Small edits to a two-helix face: a minibinder against dihydroorotate dehydrogenase

The target is dihydroorotate dehydrogenase from Hyphomicrobiales, in a sequence that may be only one domain of the protein. The binder is an 88-residue minibinder.

Target sequence: MTLIFKIVPRTMWQEAVDAGVFKGAPIDLTDGFIHFSTAQQVRETAAKHFSGQTDLLLAAFDAETLGEALIWEPSRGGALFPHLYDDLRPGDAIWVRELPLSDKGTHVFPELDG

Starting binder: MKKKKLSKLELKLEKLRFIRKLRKAHRKTLKENYDPNDYEALASYSSNFRAEVRFRLRTGDLKKLKKLIKKHMPKKDLKPFKKVFKKQ

Predicted starting complex, target first:
């Protein structure tokens, strides 16, 4: 099992749960795919794109469950990032956990190993 | 030699280049033709775009994609896609 991660505001995630589908955050809509990060990438994602934000969730997905719609593409720094060319089912999440902001202004990550 | 069969790596790279061209056209369409504050319209268009990318990757039928886009999109929305379709 290869876990990939989505950082998402709680309210946005709850709306997706209620609807049974997550169609993307604003940046996902603009870019034309749903952004994910690997365990090695997600802390930098938080620092670059979610700095200072509170009430965030970290949702873990099994990359194999997402199938052929998940395309690994070069992005930040030339590294391969997982991009989903599909809507996302919140019920497919392996887990969803809090991603709190510490007193030092960085997010505190849970165990990323499944 | 007219046309040699692409290796798995070469085919993957060509697919990535094709997707990148489609995403450039997608971003241009959104910038020119959609209200950035109308989340529902953006979400609907983006979901359709992602479905078309999946269809292209599964079937490789770029010709049908071009027809569907031309038939159902306003001319202003097609402008960013013309380069992608011309080179395919």
């Amino acid at each position: 099992m290869t876990l990939i991660f989505k950082i998402v505001p709680r309210t946005m995630w709850q709306e997706a749960v209620d609807a049974g589908v997550f169609k993307g955050a604003p940046i996902d809509l603009t870019d034309g795919f749903i952004h994910f990060s690997t365990a090695q990438q997600v802390r930098e994602t938080a620092a670059k794109h979610f700095s200072g934000q509170t009430d965030l969730l970290l949702a873990a997905f099994d990359a194999e469950t997402l199938g052929e719609a998940l395309i690994w593409e070069p992005s930040r720094g030339g590294a391969l990032f997982p991009h989903l060319y599909d809507d996302l089912r919140p019920g497919d999440a392996i887990w969803v956990r809090e991603l709190p902001l510490s007193d030092k202004g960085t997010h505190v990550f849970p165990e990323l190993d499944g | 030699m007219k046309k040699k069969k692409l290796s798995k790596l070469e085919l993957k790279l060509e697919k990535l280049r094709f997707i990148r061209k489609l995403r450039k056209a997608h971003r241009k369409t959104l910038k020119e033709n959609y209200d950035p504050n109308d989340y529902e319209a953006l979400a609907s268009y983006s979901s359709n775009f992602r479905a078309e990318v999946r269809f292209r990757l599964r079937t490789g039928d770029l010709k049908k994609l071009k027809k569907l886009i031309k038939k159902h999109m306003p001319k202003k929305d097609l402008k960013p896609f013309k380069k992608v379709f011309k080179k395919q």

Both the structures and the effects on binding described here were computed, and none has been tested in the lab.

The site on the target mixes greasy and acidic patches. L29, T30 and D31 sit on a helix, with K23, G24, G32 and F33 in the loops around them. I71 and E73 lie on strands, and Y85, D86 and D87 form a loop at another edge. The binder covers this site with its first two helices. In the starting model, helix 1 placed L16 and R23 by E73, I19 by Y85, H26 by L29 and G32, and L30 by T30. Helix 2 placed Y39, L42, A43 and S46 around L29, F49 by G32, R50 and S47 by D87, V53 and R54 by Y85, and L57 by I71. Each mutant below was compared with the template, meaning the best design so far.

The first mutant carried three helix 2 substitutions, A43->S, S46->A and R50->K. It was a large predicted gain and became the template. S43 kept its contacts with the target's K23 and L29. A46 lost the serine's hydrogen bond to the backbone of L29 but still packed against that residue. K50 kept every contact of the arginine, including the salt bridge with D87. The contacts alone don't explain the gain, and the three substitutions could not be separated here.

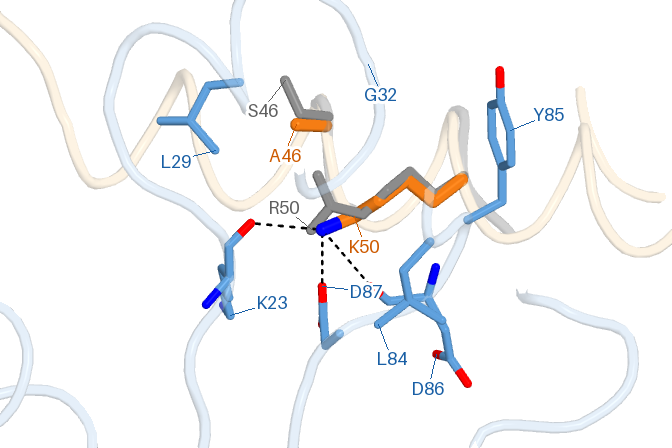
S46->A and R50->K near target residues L29, G32, Y85, D86 and D87, with old side chains in gray, new ones in orange and the target in blue. Here and below, any dashes link polar atoms that lie close in one sampled model; only those that persist from model to model count as bonds in the text.

The next mutant combined H26->Y on helix 1 with R56->L on helix 2. This was a predicted gain, and both substitutions were carried forward. H26 had hydrogen-bonded to the backbone of L29 and T30 and packed on G32. Y26 kept the bond to L29 and the G32 contact, and added packing against D31. The larger aromatic ring may simply cover more of the target here. Residue 56 had no steady contact before or after, so its share is unknown.

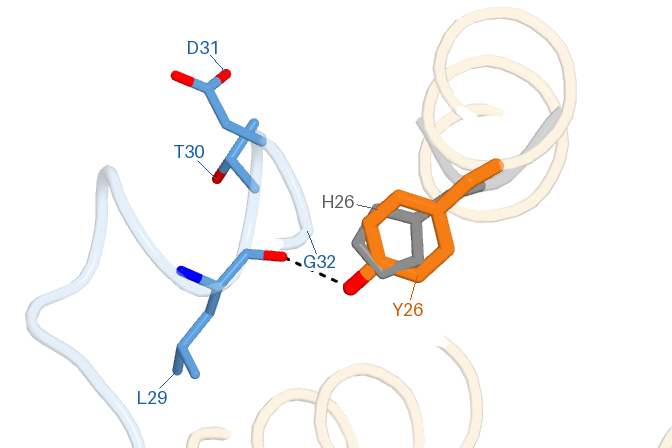
H26->Y beside target residues L29, T30, D31 and G32.

L57->Y was then tried alone, near the end of helix 2. It was a large predicted loss, and the template stayed as it was. L57 had packed on the target's I71, whereas Y57 only grazed it, and R54 lost its packing on Y85. Tyrosine is bulkier and more polar than leucine, which probably suited this greasy spot less well.

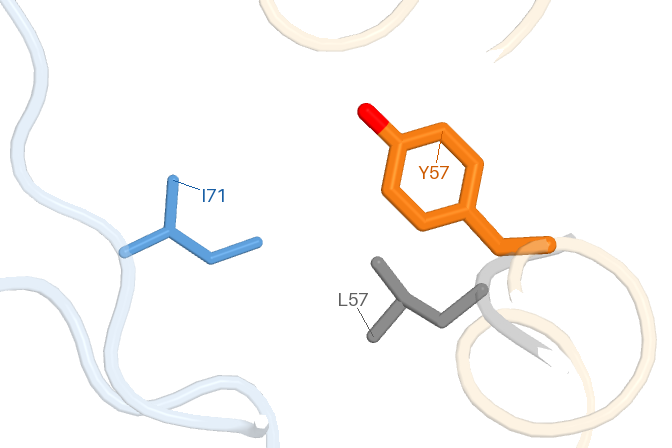
L57->Y near target residue I71, with the old binder laid onto the new pose.

Another mutant paired Y39->L with A46->G, both on helix 2. A large loss was predicted, so neither was kept. In the template, Y39 lightly touched L29 and A46 packed on it. The mutant had no reliable predicted placement on the target, so its contacts cannot be read. Glycine offers no side chain to pack on L29, which may have hurt, but the two substitutions came together.

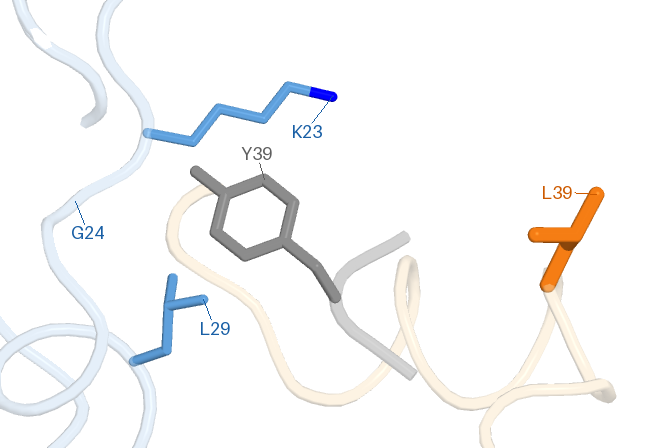
Y39->L near target residues K23, G24 and L29, with the mutant laid onto the template's pose.

Y26->N and L42->I came next, one on each helix. The result was a large predicted loss, and the template was unchanged. Y26 had held the backbone of L29 and packed on D31 and G32, while L42 had packed on L29. Neither set of contacts could be confirmed in the mutant, whose placement was uncertain. Asparagine is smaller than tyrosine and has no aromatic ring, a plausible part of the cost, though L42->I may have contributed.

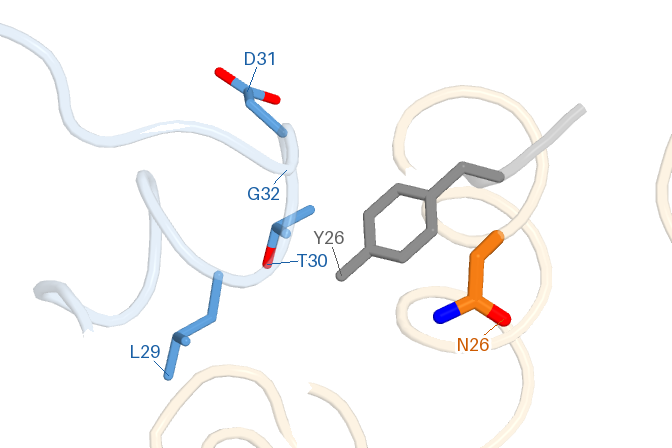
Y26->N beside target residues L29, T30, D31 and G32.

Two helix 2 positions changed together in F49->Q with L57->R. This too was a large predicted loss, and it was set aside. Q49 still packed on G32 and R57 still packed on I71, so the direct contacts survived. The losses appeared nearby: R23 from Y85, L30 from T30 and K50 from G32. Both substitutions put polar groups where greasy ones had been, a likely burden, but their effects cannot be divided.

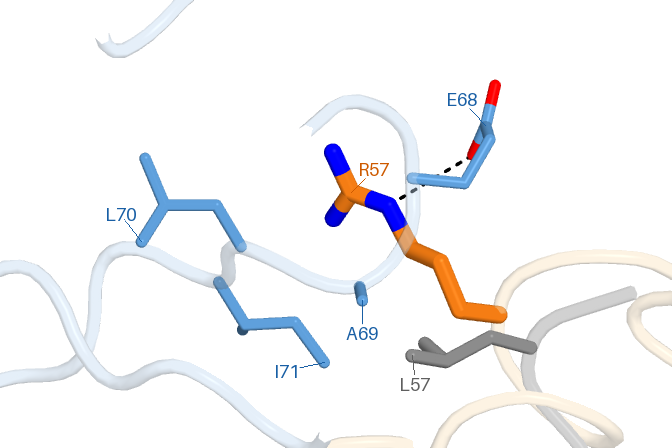
L57->R near target residues E68, A69, L70 and I71.

A46->S, tested by itself, restored the starting residue at that position. It was a large predicted loss, so A46 stayed. Alanine had packed on L29, and with serine the model no longer settled on a trustworthy pose. Serine is close to alanine in size but polar, so polarity beside L29 is the likelier problem. The result also suggests that S46->A mattered to the first mutant's gain.

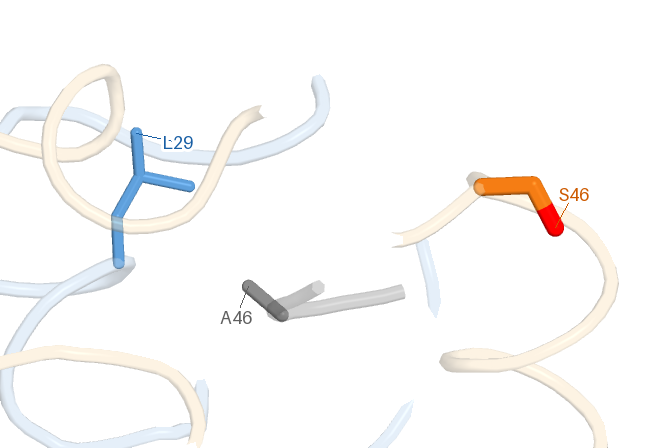
A46->S beside target residue L29, with the mutant laid onto the template's pose.

V53->A was another single substitution on helix 2. The prediction was a large loss, and V53 was retained. Valine had packed on the target's Y85, but alanine made no steady contact. Y26 also lost D31, and R54 lost its packing on Y85. The simplest reading is that alanine was too small to fill the space beside Y85.

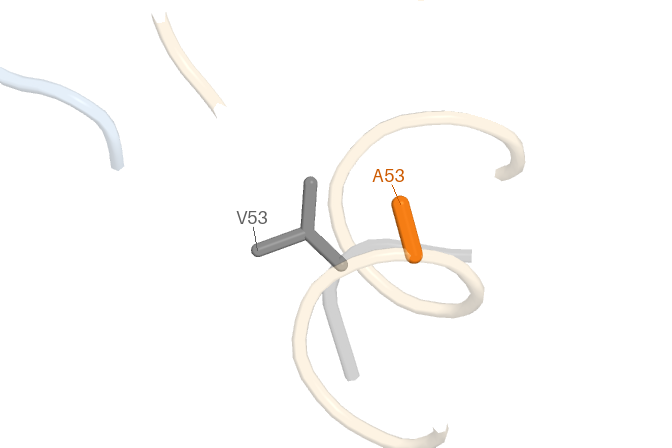
V53->A, with the old binder laid onto the new pose and no target residue close enough to be drawn.

K87->E changed a residue on helix 4, close to the end of the chain. It gave a predicted gain and joined the template. Residue 87 had no steady target contact with either side chain. Elsewhere, L57 added packing on A69 and Y85, while R54 lost its packing on Y85. The substitution reversed a charge, but nothing in the contacts shows how that would reach the interface, so the cause remains open.

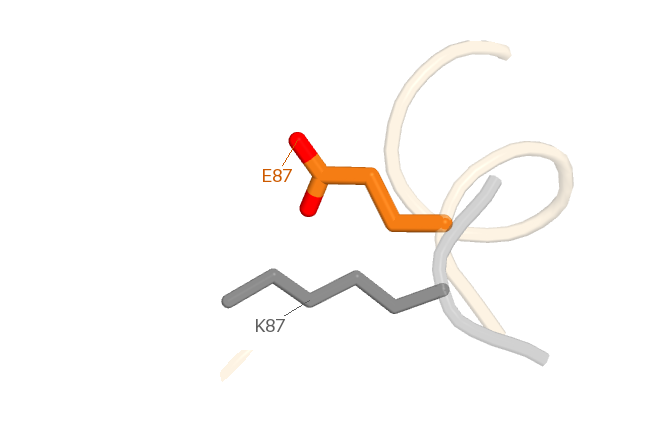
K87->E, with no target residue close enough to be drawn.

S44->T followed, on helix 2. It was predicted to be neutral, and the template kept its serine. Both side chains only skimmed the target's K23. Serine and threonine are both small and carry a hydroxyl group, so a similar result is unsurprising at such a light contact.

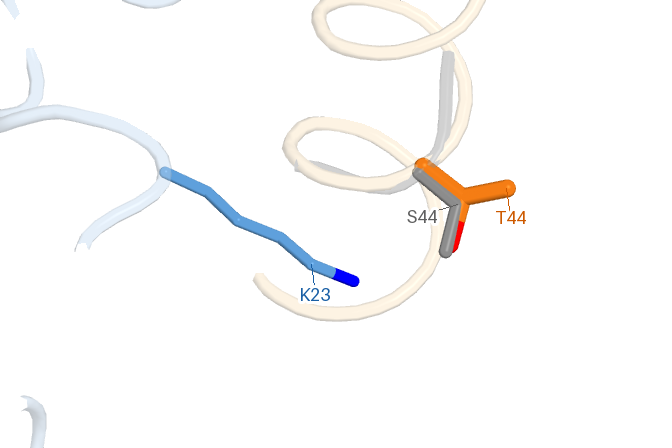
S44->T near target residue K23.

P36->L altered the loop between helices 1 and 2. A large loss was predicted, and the proline stayed. P36 had not touched the target steadily, yet the mutant lacked a dependable pose. No lost contact explains this. The residue may matter to the binder's own shape, but the model does not show that directly.

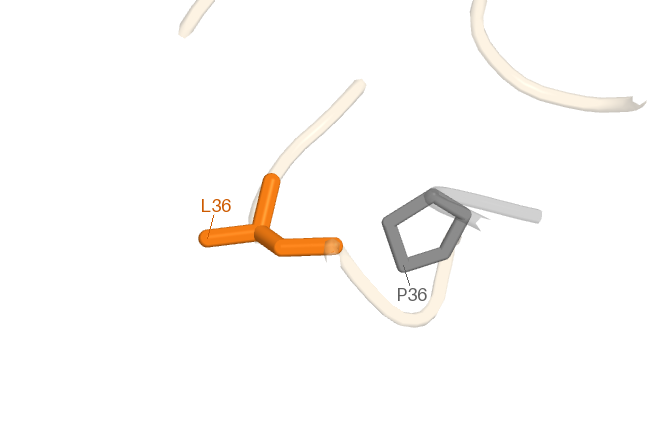
P36->L, with no target residue close enough to be drawn.

S43->A and A46->S together returned two helix 2 positions to their starting residues. This was a large predicted loss, and neither reversal was kept. S43 had packed on K23 and L29, and A46 on L29. The binder shifted, both positions lost steady contact, and L57 lost A69 and Y85. Serine at 46 had been costly alone, so its polarity may account for much of this, while the effect of S43->A remains unresolved.

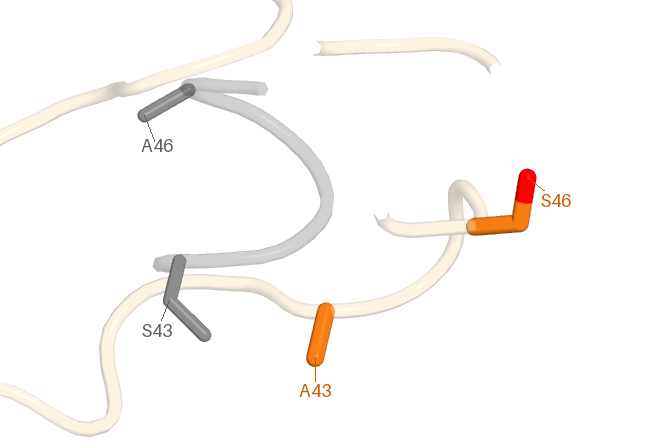
S43->A and A46->S, with the old binder laid onto the new pose and no target residue close enough to be drawn.

On helix 1, R23->P was joined by L30->F. The pair brought a large predicted loss and was dropped. R23 had packed on F33 and Y85, bonded to Y85 and formed a salt bridge with E73, while L30 had packed on T30. The mutant's position on the target was too uncertain to compare contacts. Proline has no positive charge to pair with E73, a probable cost, though L30->F may share the blame.

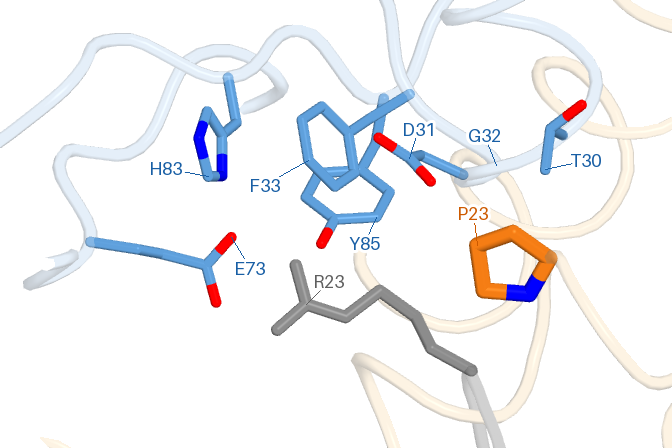
R23->P near target residues D31, F33, E73 and Y85, with the mutant laid onto the template's pose.

L16->K and I19->V on helix 1 were combined with A46->L on helix 2. The prediction was a large loss, and the template held. L16 had packed on E73, I19 on Y85 and A46 on L29, but no trustworthy set of new contacts emerged. Leucine is much larger than alanine and may have crowded position 46. With three contact positions altered at once, that is only a possibility.

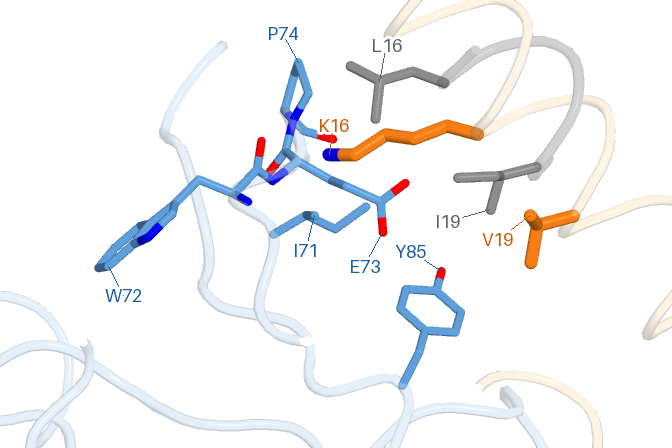
L16->K and I19->V near target residues I71, E73 and Y85, with the mutant laid onto the template's pose.

L16->I was paired with K50->L, spanning both helices. This was a predicted loss, smaller than the large ones, and the template stayed. I16 moved its packing from E73 to I71. L50 still packed on Y85 and D86 but lost the salt bridge with D87 and the hydrogen bonds to the backbone of K23 and D86. R20 gained a salt bridge with E73 as R23 lost its own. Uncharged leucine could not pair with D87, which may explain part of the loss.

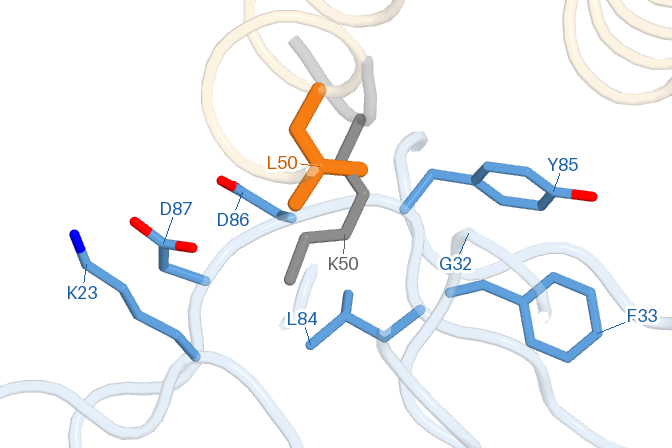
K50->L near target residues K23, F33, Y85, D86 and D87.

K50->R, alone, put arginine back at that position. It was predicted to make no real difference, so lysine remained. Arginine kept the salt bridge with D87 and the bonds to the backbone of K23 and D86, losing only the packing on F33. Both residues are long and positively charged, which probably explains the tie.

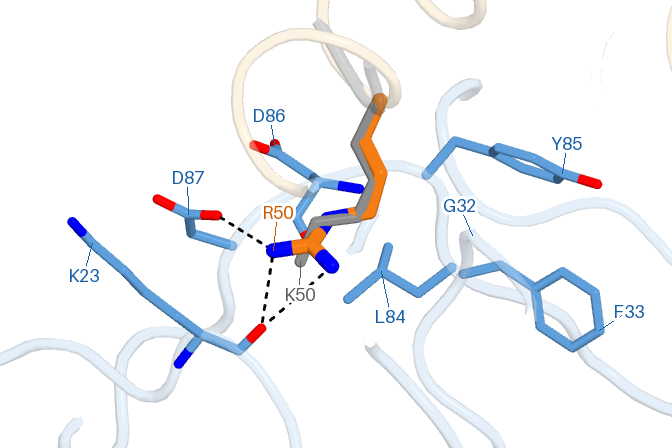
K50->R near target residues K23, F33, Y85, D86 and D87.

The same K50->R was then combined with L13->E on helix 1 and E40->A on helix 2. This mutant was also predicted to be level with the template, which was left alone. Positions 13 and 40 had no steady target contact before or after. R50 again kept its polar contacts, exchanging packing on F33 for packing on I34. With the main charge contact preserved, little change is a reasonable outcome.

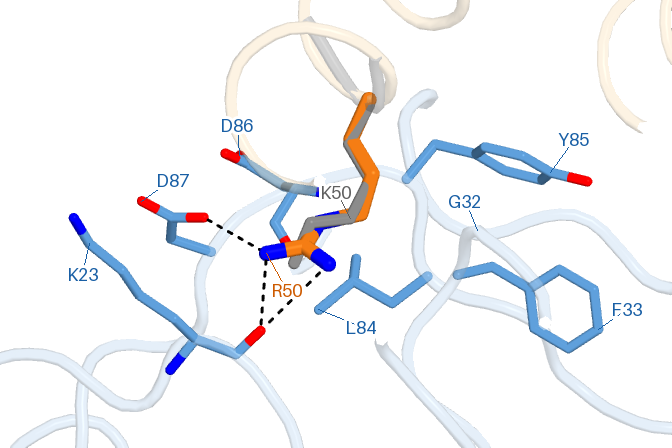
K50->R, from the mutant that also carried L13->E and E40->A, near target residues K23, F33, Y85, D86 and D87.

S47->H, K50->E and R58->H changed three positions along helix 2. Together they were a large predicted loss, and none was adopted. S47 had hydrogen-bonded to D87, K50 had formed its salt bridge there, and R58 had brushed E68. The mutant had no well-defined pose. Glutamate would place a negative charge near D86 and D87, a likely source of repulsion, although the other two substitutions may also have hurt.

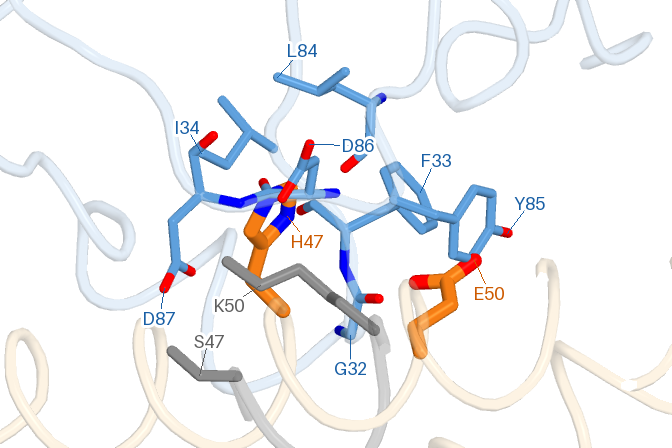
K50->E and S47->H near target residues Y85, D86 and D87, with the mutant laid onto the template's pose.

S43->R, S44->W and R58->K were also tried together on helix 2. They produced a large predicted loss, and the template was kept. R43 still packed on L29 but no longer on K23, while W44 and K58 had no steady contact. The binder shifted, Y39 lost G24 and L29, and K50 lost F33. Arginine and tryptophan are far bulkier than serine, so crowding is plausible, but the three effects cannot be separated.

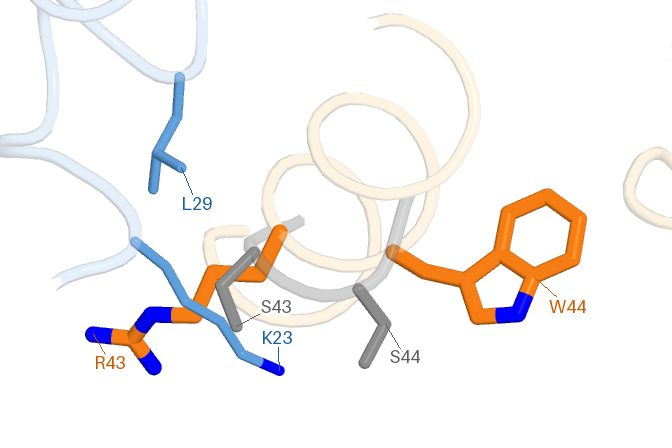
S43->R and S44->W near target residues K23 and L29.

The best design overall was therefore the K87->E mutant, which also carried A43->S, S46->A, R50->K, H26->Y and R56->L. It was a large predicted gain over the starting binder.

Final binder: MKKKKLSKLELKLEKLRFIRKLRKAYRKTLKENYDPNDYEALSSYASNFKAEVRFLLRTGDLKKLKKLIKKHMPKKDLKPFKKVFKEQ

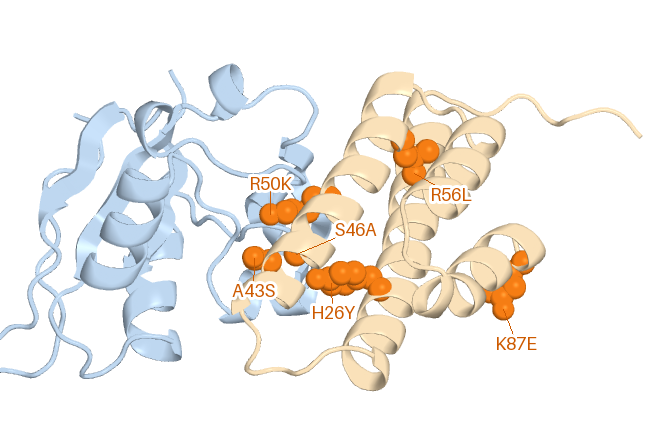
The whole final complex, with the target in pale blue, the binder in pale orange and the side chains that differ from the start as orange spheres.

For this target, the predictions favor a binder that matches greasy and acidic patches separately. The clearest lessons come from single substitutions on helix 2. Position 46, against L29, favored small, nonpolar alanine over serine. Position 53 favored valine, large enough to reach Y85, over alanine. Position 57 favored leucine, which packed on I71, A69 and Y85 in the final model, over tyrosine. Position 50 accepted either lysine or arginine, both able to pair with D87. Mutants with leucine or glutamate there fared worse, but they carried other substitutions too.

Other preferences are less certain. Tyrosine at 26 suited the L29 to G32 stretch in a combined gain, and a mutant replacing it with asparagine lost ground. R23, opposite E73 and Y85, and the greasy residues L16, I19, L30, L42 and F49 look worth keeping, but they were changed only in combination. Small serines at 43 and 44 served well near K23, and threonine was equally acceptable at 44. The predictions advise against polar groups beside L29, undersized side chains beside Y85 and, more tentatively, negative charge near D86 and D87. Positions away from the target also deserve care: P36->L and K87->E both shifted the prediction without touching it.